Our starting design is a minibinder of 64 residues, two helices joined by a short loop, and its target is a chorismate mutase from Micromonosporaceae. At the outset, the binder has no well-defined place on that target. Nothing here has been tested at the bench: the structures and the effects on binding all come from computation.

The target sequence: MTTGVTALPPEKFAPDPAGGPCDPLDDLLITLLIDRTLRARDHHAARCEAGLPARKMAWEYAMVKRYAARLGPNGAEIARAVLALAHSGESLPPAA

The starting binder: SKAYYRQLRKGVREYRAADLASIERGVREDGYSDKFKKKSLKRLKRTVKTLKRQIKRAEDAANN

Each step changes the reference, meaning the best design so far, and is compared with it. Changes always refer to the binder.

We begin with F36A, which is predicted to impair binding. It cuts an aromatic side chain in the binder's second helix down to a methyl group. Losing nonpolar surface could be the cost, but neither version is placed reliably enough for contacts to tell us. We keep the starting design.

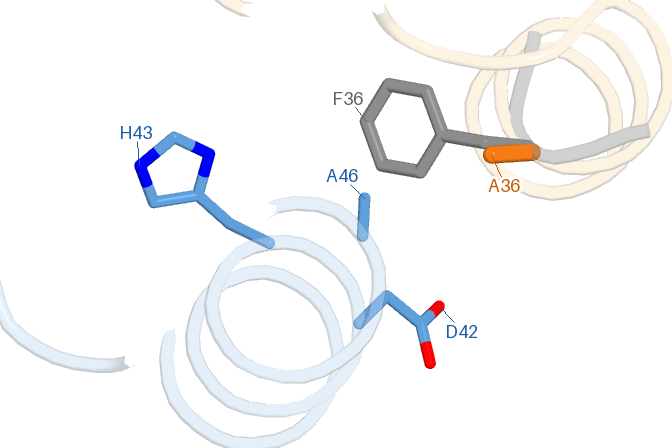
F36A is shown near target Asp42, His43 and Ala46, with the old side chain in gray, the new one in orange and the target's residues in blue. Only one of the repeated predictions is pictured each time, with dashes for its possible hydrogen bonds; the text goes by what most predictions agree on, which may be fewer bonds.

Next comes D19W/Y32L, and predicted binding is essentially unchanged. A large ring replaces an acid in the first helix, and leucine replaces tyrosine in the loop. The binder still finds no definite position, so there are no contacts to interpret, and the reference stays.

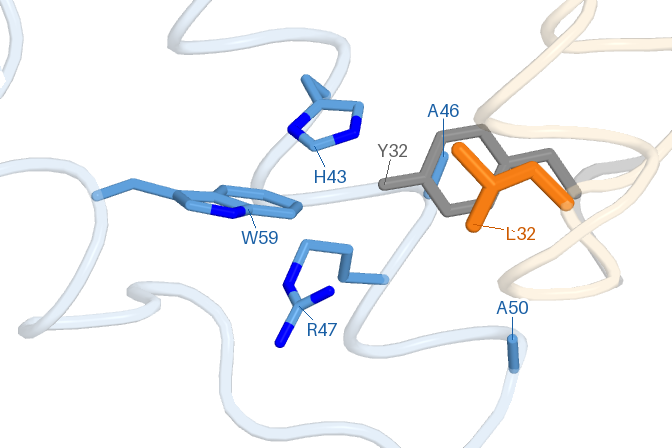
Y32L is shown with target His43, Ala46, Arg47, Ala50 and Trp59.

With Y15W/F36W, predicted affinity again stays about level. This time we can see contacts: binder Trp15, in the first helix, lies against target Leu32, and binder Trp36 against target Ala46. Both rings find nonpolar partners, yet that brings no clear advantage, and we leave them behind.

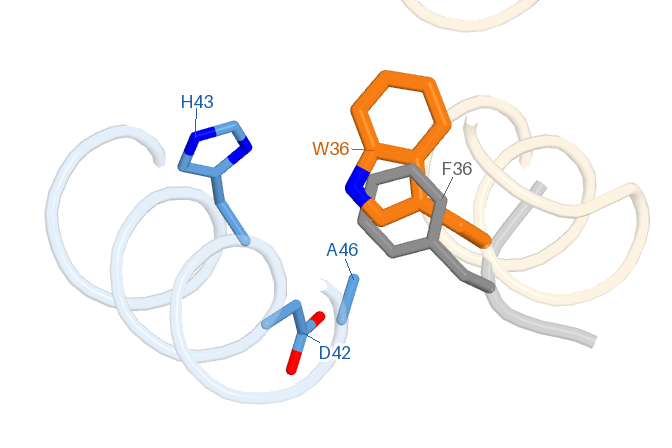
F36W is shown beside target Asp42, His43 and Ala46.

The pair I23S/R43A is predicted to improve binding. Where the reference had no settled position, binder Ser23 in the first helix now grazes target Arg39, and binder Ala43 in the second rests against the same arginine. Smaller side chains may let the helices approach it, and removing a positive charge may ease repulsion, though we cannot separate the two changes. This becomes the reference.

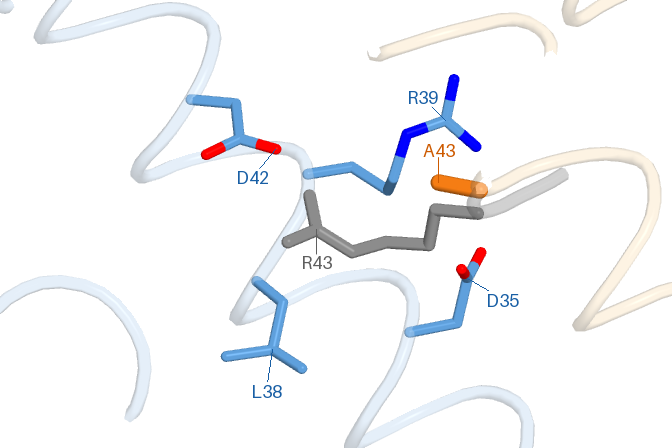
R43A is shown with target Asp35, Leu38, Arg39 and Asp42.

Now we make D19Q/D30Q/A43R, and the modelled interface improves. In the first helix, binder Asp19 had a salt bridge to target Arg39; Gln19 hydrogen-bonds to that arginine and lies along it. Binder Asp30 had a salt bridge to target Arg47 and touched target Leu52; Gln30 hydrogen-bonds to Arg47 and leans on target Trp59 instead. The restored binder Arg43 keeps alanine's contact with target Arg39, reaches target Leu38 and forms a salt bridge with target Asp42. Elsewhere, binder Tyr15 loses its hydrogen bond to target Arg39.

Notice that arginine is back in a design that does better, so its removal is not a general requirement here. Its long stem and charged tip seem suited to neighboring nonpolar and acidic groups, but the credit belongs to the set, and we carry all three changes forward.

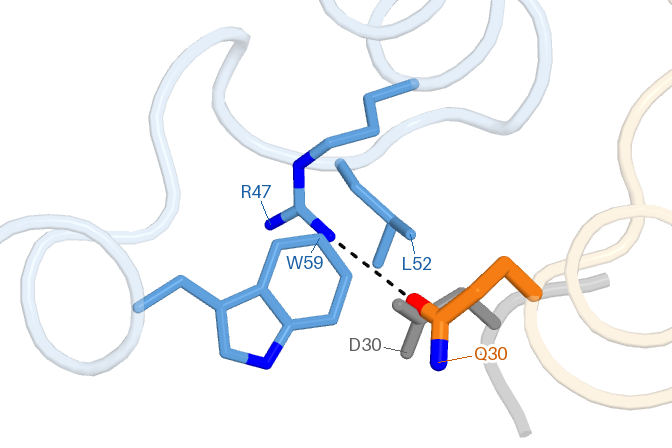
D30Q is shown with target Arg47, Leu52 and Trp59.

G31Q/Y32E/R53Y sharply decreases predicted affinity. In the reference loop, binder Gly31 skims target Ala50, while binder Tyr32 hydrogen-bonds to target His43 and covers His43, Ala46 and Arg47. Binder Arg53, in the second helix, only brushes target Ala96. The variant has no dependable placement. Putting a charge on that partly nonpolar patch may be costly, as may losing glycine's freedom to turn, and we keep none of these changes.

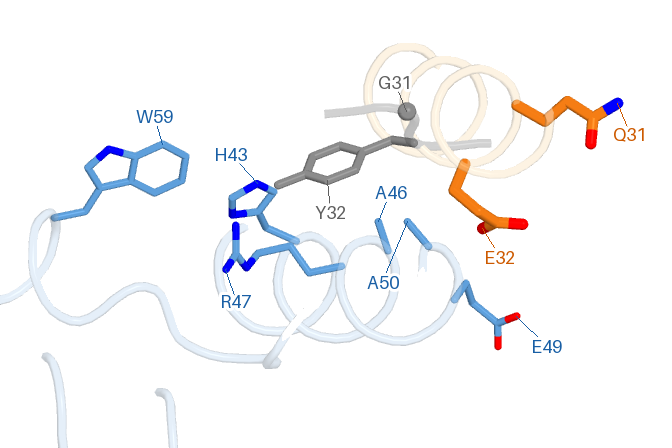
Y32E and G31Q are shown with target His43, Ala46, Arg47, Glu49, Ala50 and Trp59.

For Y15F/F36Y, predicted binding is greatly improved. In effect, a hydroxyl leaves one ring and appears on another. Binder Tyr15 hydrogen-bonded to target Asp35, whereas Phe15 settles against target Leu32, a natural partner for a nonpolar ring. Binder Tyr36 covers target Asp42, His43 and Ala46, just as phenylalanine did.

Around them, binder Ser40 gains a backbone hydrogen bond to target Arg39 and binder Arg43 comes against target Asp35, while binder Gln19 loses its hydrogen bond to Arg39. This suggests the helices seat themselves a little differently, though neither change is tested alone. We adopt the pair.

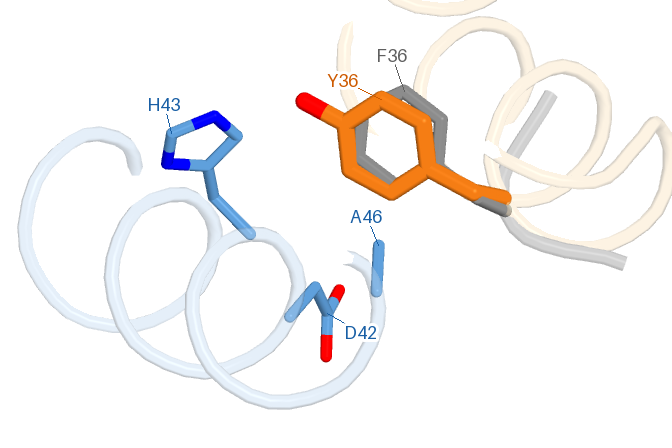
F36Y is shown against target Asp42, His43 and Ala46.

The single change S33A is predicted to impair binding severely. Binder Ser33, in the loop, hydrogen-bonds to target Glu49. Alanine lacks the hydroxyl, and the binder no longer takes up a clear position. That bond may matter, or serine may help start the second helix, as it often does at helix ends. Either way, we retain it.

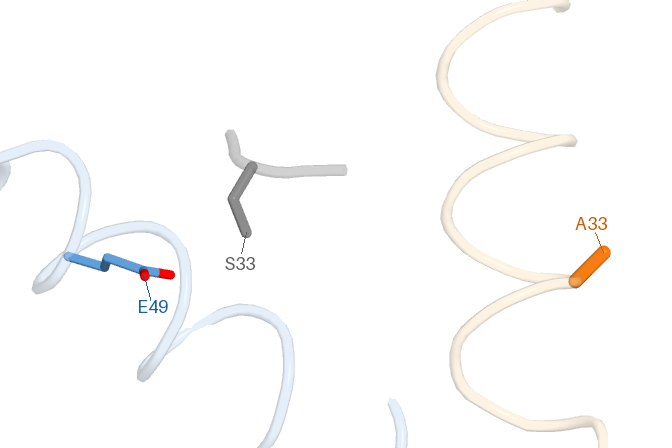
S33A is shown near target Glu49, with the variant laid onto the earlier design's pose.

Under Y4V/R43H, the modelled interface deteriorates. Binder Tyr4, early in the first helix, only grazed target Leu25, and valine makes no lasting contact. Binder Arg43 stretched across target Asp35, Leu38 and Arg39 and paired its charge with Asp42. The shorter, usually neutral histidine keeps the Leu38 contact and offers Asp42 a hydrogen bond.

Binder Lys39 also loses its salt bridge to target Asp42, and binder Ile55 and Ala58 lift off target Leu28 and Pro24. New hydrogen bonds, from binder Gln19 to target Arg39 and from binder Arg53 to the backbone of target Ala96, apparently do not compensate. The reference stands.

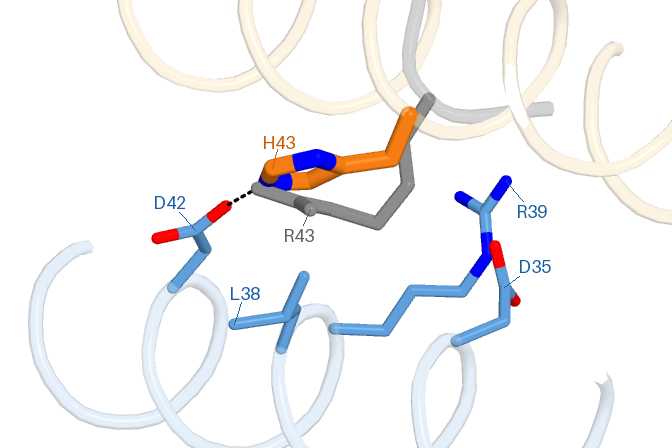
R43H is shown with target Asp35, Leu38, Arg39 and Asp42.

Then we try R43Q/T47N, and predicted affinity decreases steeply. Binder Thr47, a turn along the helix from Arg43, sits against target Asp35 and hydrogen-bonds to it. Both replacements can form hydrogen bonds, but glutamine cannot supply the salt bridge to target Asp42, and asparagine presents a different shape. The binder's position becomes uncertain, perhaps because both of the target's acids are served less well. We drop the pair.

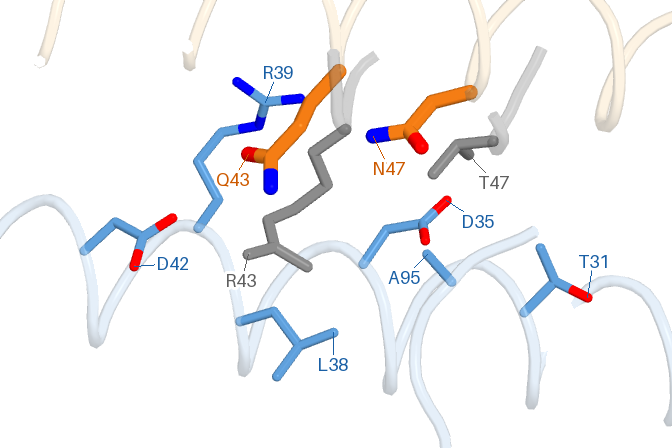
R43Q and T47N are shown with target Thr31, Asp35, Leu38, Arg39 and Asp42.

What about S40D? Predicted binding is greatly reduced. Binder Ser40, in the second helix, engages target Arg39 through both side-chain and backbone hydrogen bonds. Aspartate exchanges these for a salt bridge and close contact with the same arginine, and binder Gln30 gains contact with target Trp59. The contacts alone do not explain so large a loss. Possibly a bigger, charged group is hard to accommodate where serine fits closely, so opposite charges are no guarantee of a gain. Serine stays.

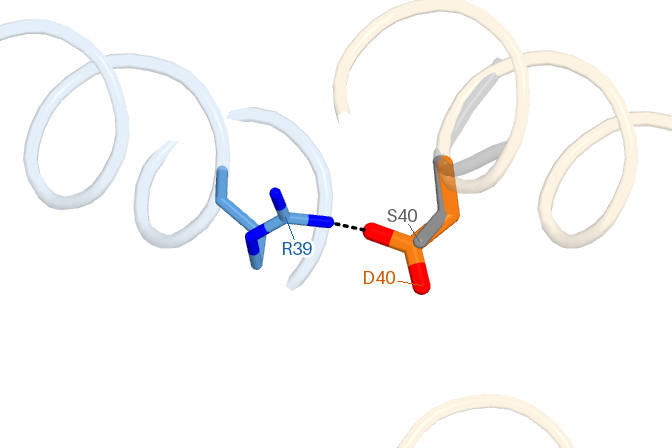
S40D is shown next to target Arg39.

Back in the loop, Y32Q makes the modelled interface deteriorate markedly. Binder Tyr32 hydrogen-bonded to target His43 and lay across His43, Ala46 and Arg47; glutamine just skims His43. The likely lesson is that this position needs to cover the alanine and the arginine's stem, which a flexible polar side chain does poorly. We do not keep it.

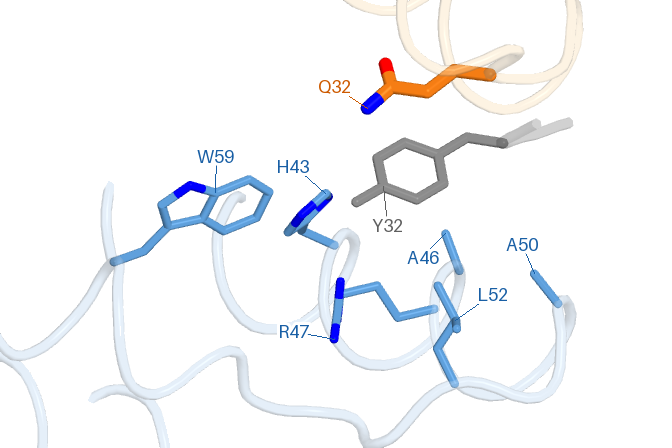
Y32Q is shown with target His43, Ala46, Arg47, Ala50, Leu52 and Trp59.

Y32W/Y36L is predicted to impair binding. Despite its size, binder Trp32 makes only glancing contact with target His43, giving up tyrosine's hydrogen bond and broader coverage. Binder Leu36 still meets target Asp42 and Ala46 but no longer reaches His43. Together they leave that histidine poorly covered, which may account for the result, and the reference is unchanged.

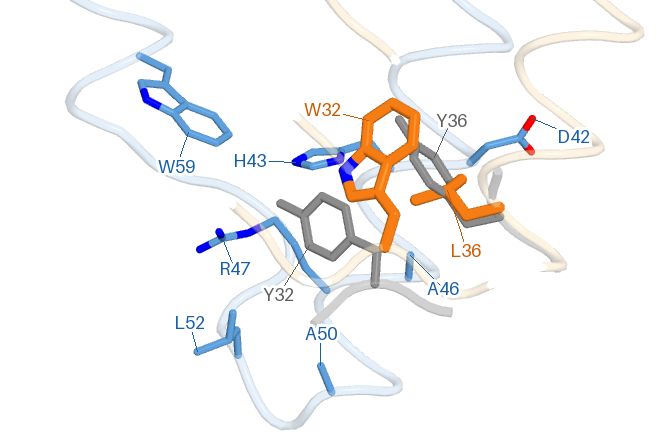
Y32W and Y36L are shown with target Asp42, His43, Ala46, Arg47 and Trp59.

When we combine Q19D/Y32L/Y36K, predicted affinity decreases a great deal. Binder Gln19 had rested on target Arg39, and the binder's two tyrosines together covered target Asp42, His43, Ala46 and Arg47. One might expect the new aspartate and lysine to find opposite charges there, but no reliable arrangement emerges. We cannot tell from this step which change is responsible, and we set it aside.

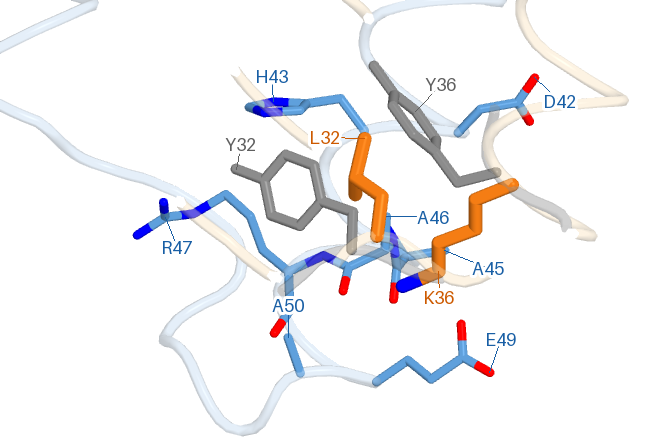
Y32L and Y36K are shown near target Asp42, His43, Ala46 and Arg47, with the variant laid onto the earlier design's pose.

Taking Y32L alone, predicted binding is improved. Binder Leu32 gives up tyrosine's contacts with target His43 but stays against target Ala46 and Arg47. Meanwhile, binder Gln30 gains hydrogen bonds to target His43 and Arg47 and rests on target Trp59. Leucine plausibly supplies the nonpolar cover while leaving room for glutamine to do the polar work.

This is our new reference. It also suggests that the previous loss came from Q19D, Y36K or their combination with leucine. And remember that Y32L, paired with D19W, made no clear difference in the starting design: context matters.

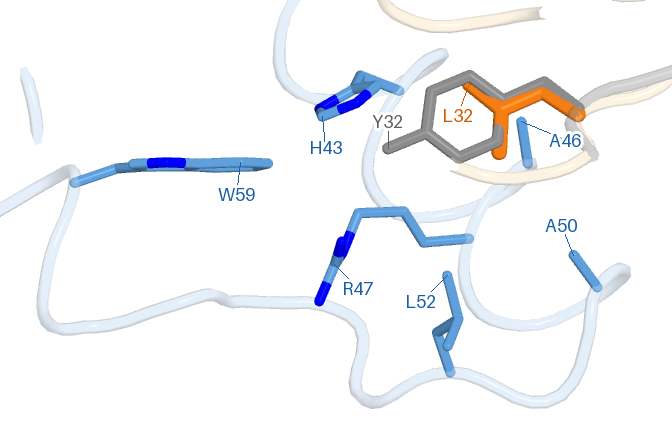
Y32L is shown with target His43, Ala46, Arg47, Ala50, Leu52 and Trp59.

With L8Q/R43N, the modelled interface deteriorates badly. Binder Leu8, in the first helix, had nestled against target Leu28, and glutamine makes that spot polar. Asparagine is neutral and much shorter than binder Arg43, which spanned the target from Asp35 to Asp42. Either could explain why the binder now lacks a clear position, and we keep neither.

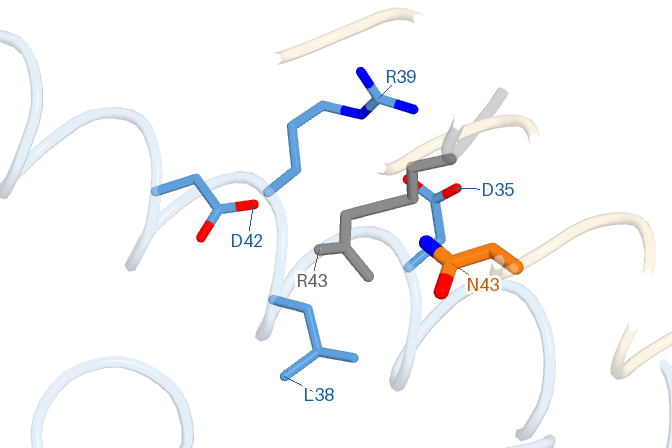
R43N is shown near target Asp35, Leu38, Arg39 and Asp42, with the variant laid onto the earlier design's pose.

Q19W/Y36Q brings a large decrease in predicted affinity. It puts a bulky ring where binder Gln19 met target Arg39, and removes the ring with which binder Tyr36 covered target Asp42, His43 and Ala46. The placement becomes unreliable. Crowding at one site and lost coverage at the other are both plausible causes, and the reference holds.

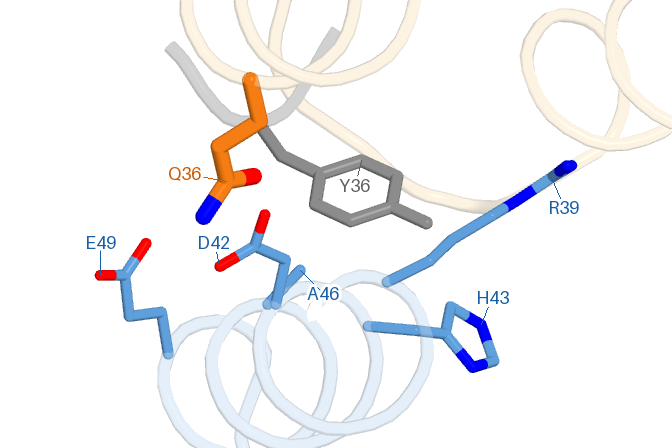
Y36Q is shown with target Arg39, Asp42, His43, Ala46 and Glu49.

We turn to Q19R/L32I, which is predicted to impair binding strongly. Arginine at binder position 19 would bring a positive charge up to target Arg39, where glutamine was neutral. Isoleucine branches closer to the backbone than leucine and may fit target Ala46 and Arg47 less well. With no trustworthy placement, we cannot distinguish repulsion from poor fit, and we discard both changes.

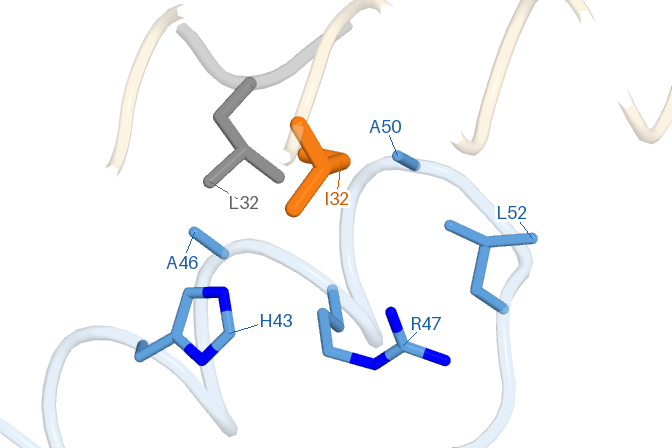
L32I is shown with target His43, Ala46, Arg47, Ala50 and Leu52.

For Q19L/L51F/I55V, predicted binding is much reduced. In the second helix, binder Leu51 fits against target Leu28, Thr31 and Leu32, with binder Ile55 also on Leu28. Phenylalanine adds bulk and valine removes some, while leucine at binder position 19 takes away the amide beside target Arg39. The binder loses its defined position. All three replacements are hydrophobic, so hydrophobicity alone seems insufficient, and they are not kept.

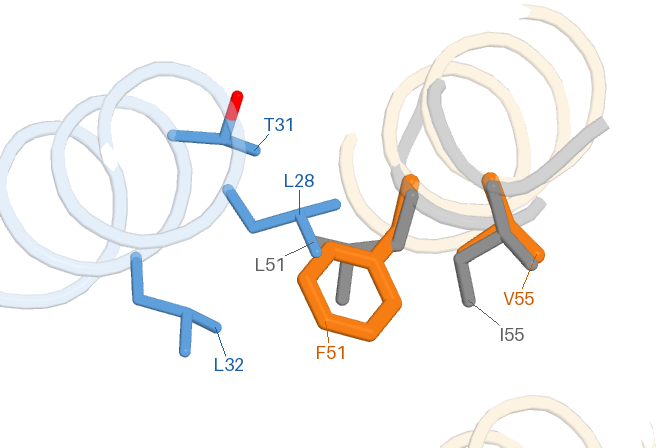
L51F and I55V are shown with target Leu28, Thr31 and Leu32.

The best design overall is therefore the one we reached with Y32L alone. It differs from the start by Y15F/D19Q/I23S/D30Q/Y32L/F36Y, its modelled interface is well defined, and its predicted binding is greatly improved.

The final binder: SKAYYRQLRKGVREFRAAQLASSERGVREQGLSDKYKKKSLKRLKRTVKTLKRQIKRAEDAANN

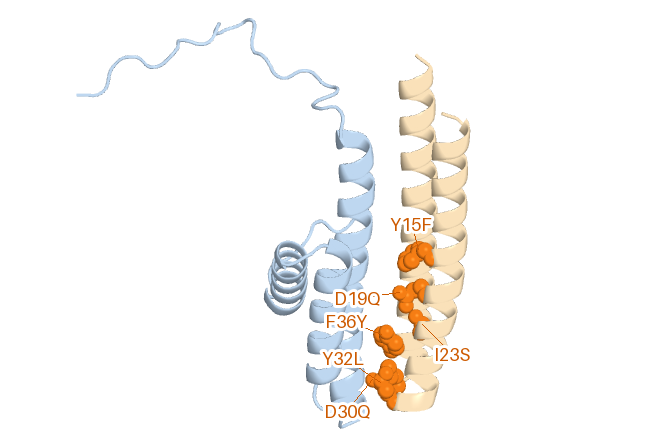
The whole final complex is shown with the target in pale blue, the binder in pale orange and the side chains that differ from the start as orange spheres.

So what does this target want? At one end of its helical site, the predictions favor nonpolar cover for Pro24, Leu28 and Leu32, supplied by binder Leu8, Phe15, Leu51, Ile55 and Ala58. Alongside, binder Thr50 touches target Thr31, and binder Gln54 hydrogen-bonds to Thr31 and the backbone of target Asp27.

In the charged middle, they favor binder Arg43 and Lys39 pairing with target Asp42, binder Thr47 bonding to target Asp35, and neutral binder Gln19 and Ser40 beside target Arg39. At the other end, they favor an aromatic ring at binder position 36 over target Asp42, His43 and Ala46, leucine at binder position 32 over target Ala46 and Arg47, and binder Gln30 bonding to target His43 and Arg47.

The clearest things to avoid, each tested alone, are removing the hydroxyl of binder Ser33, putting aspartate in place of Ser40, and putting glutamine at position 32. With less certainty, because the changes came in groups, the predictions also argue against shortening binder Arg43 in the established interface, taking the ring from position 36, replacing Gln19, or reshaping the side chains that meet target Leu28.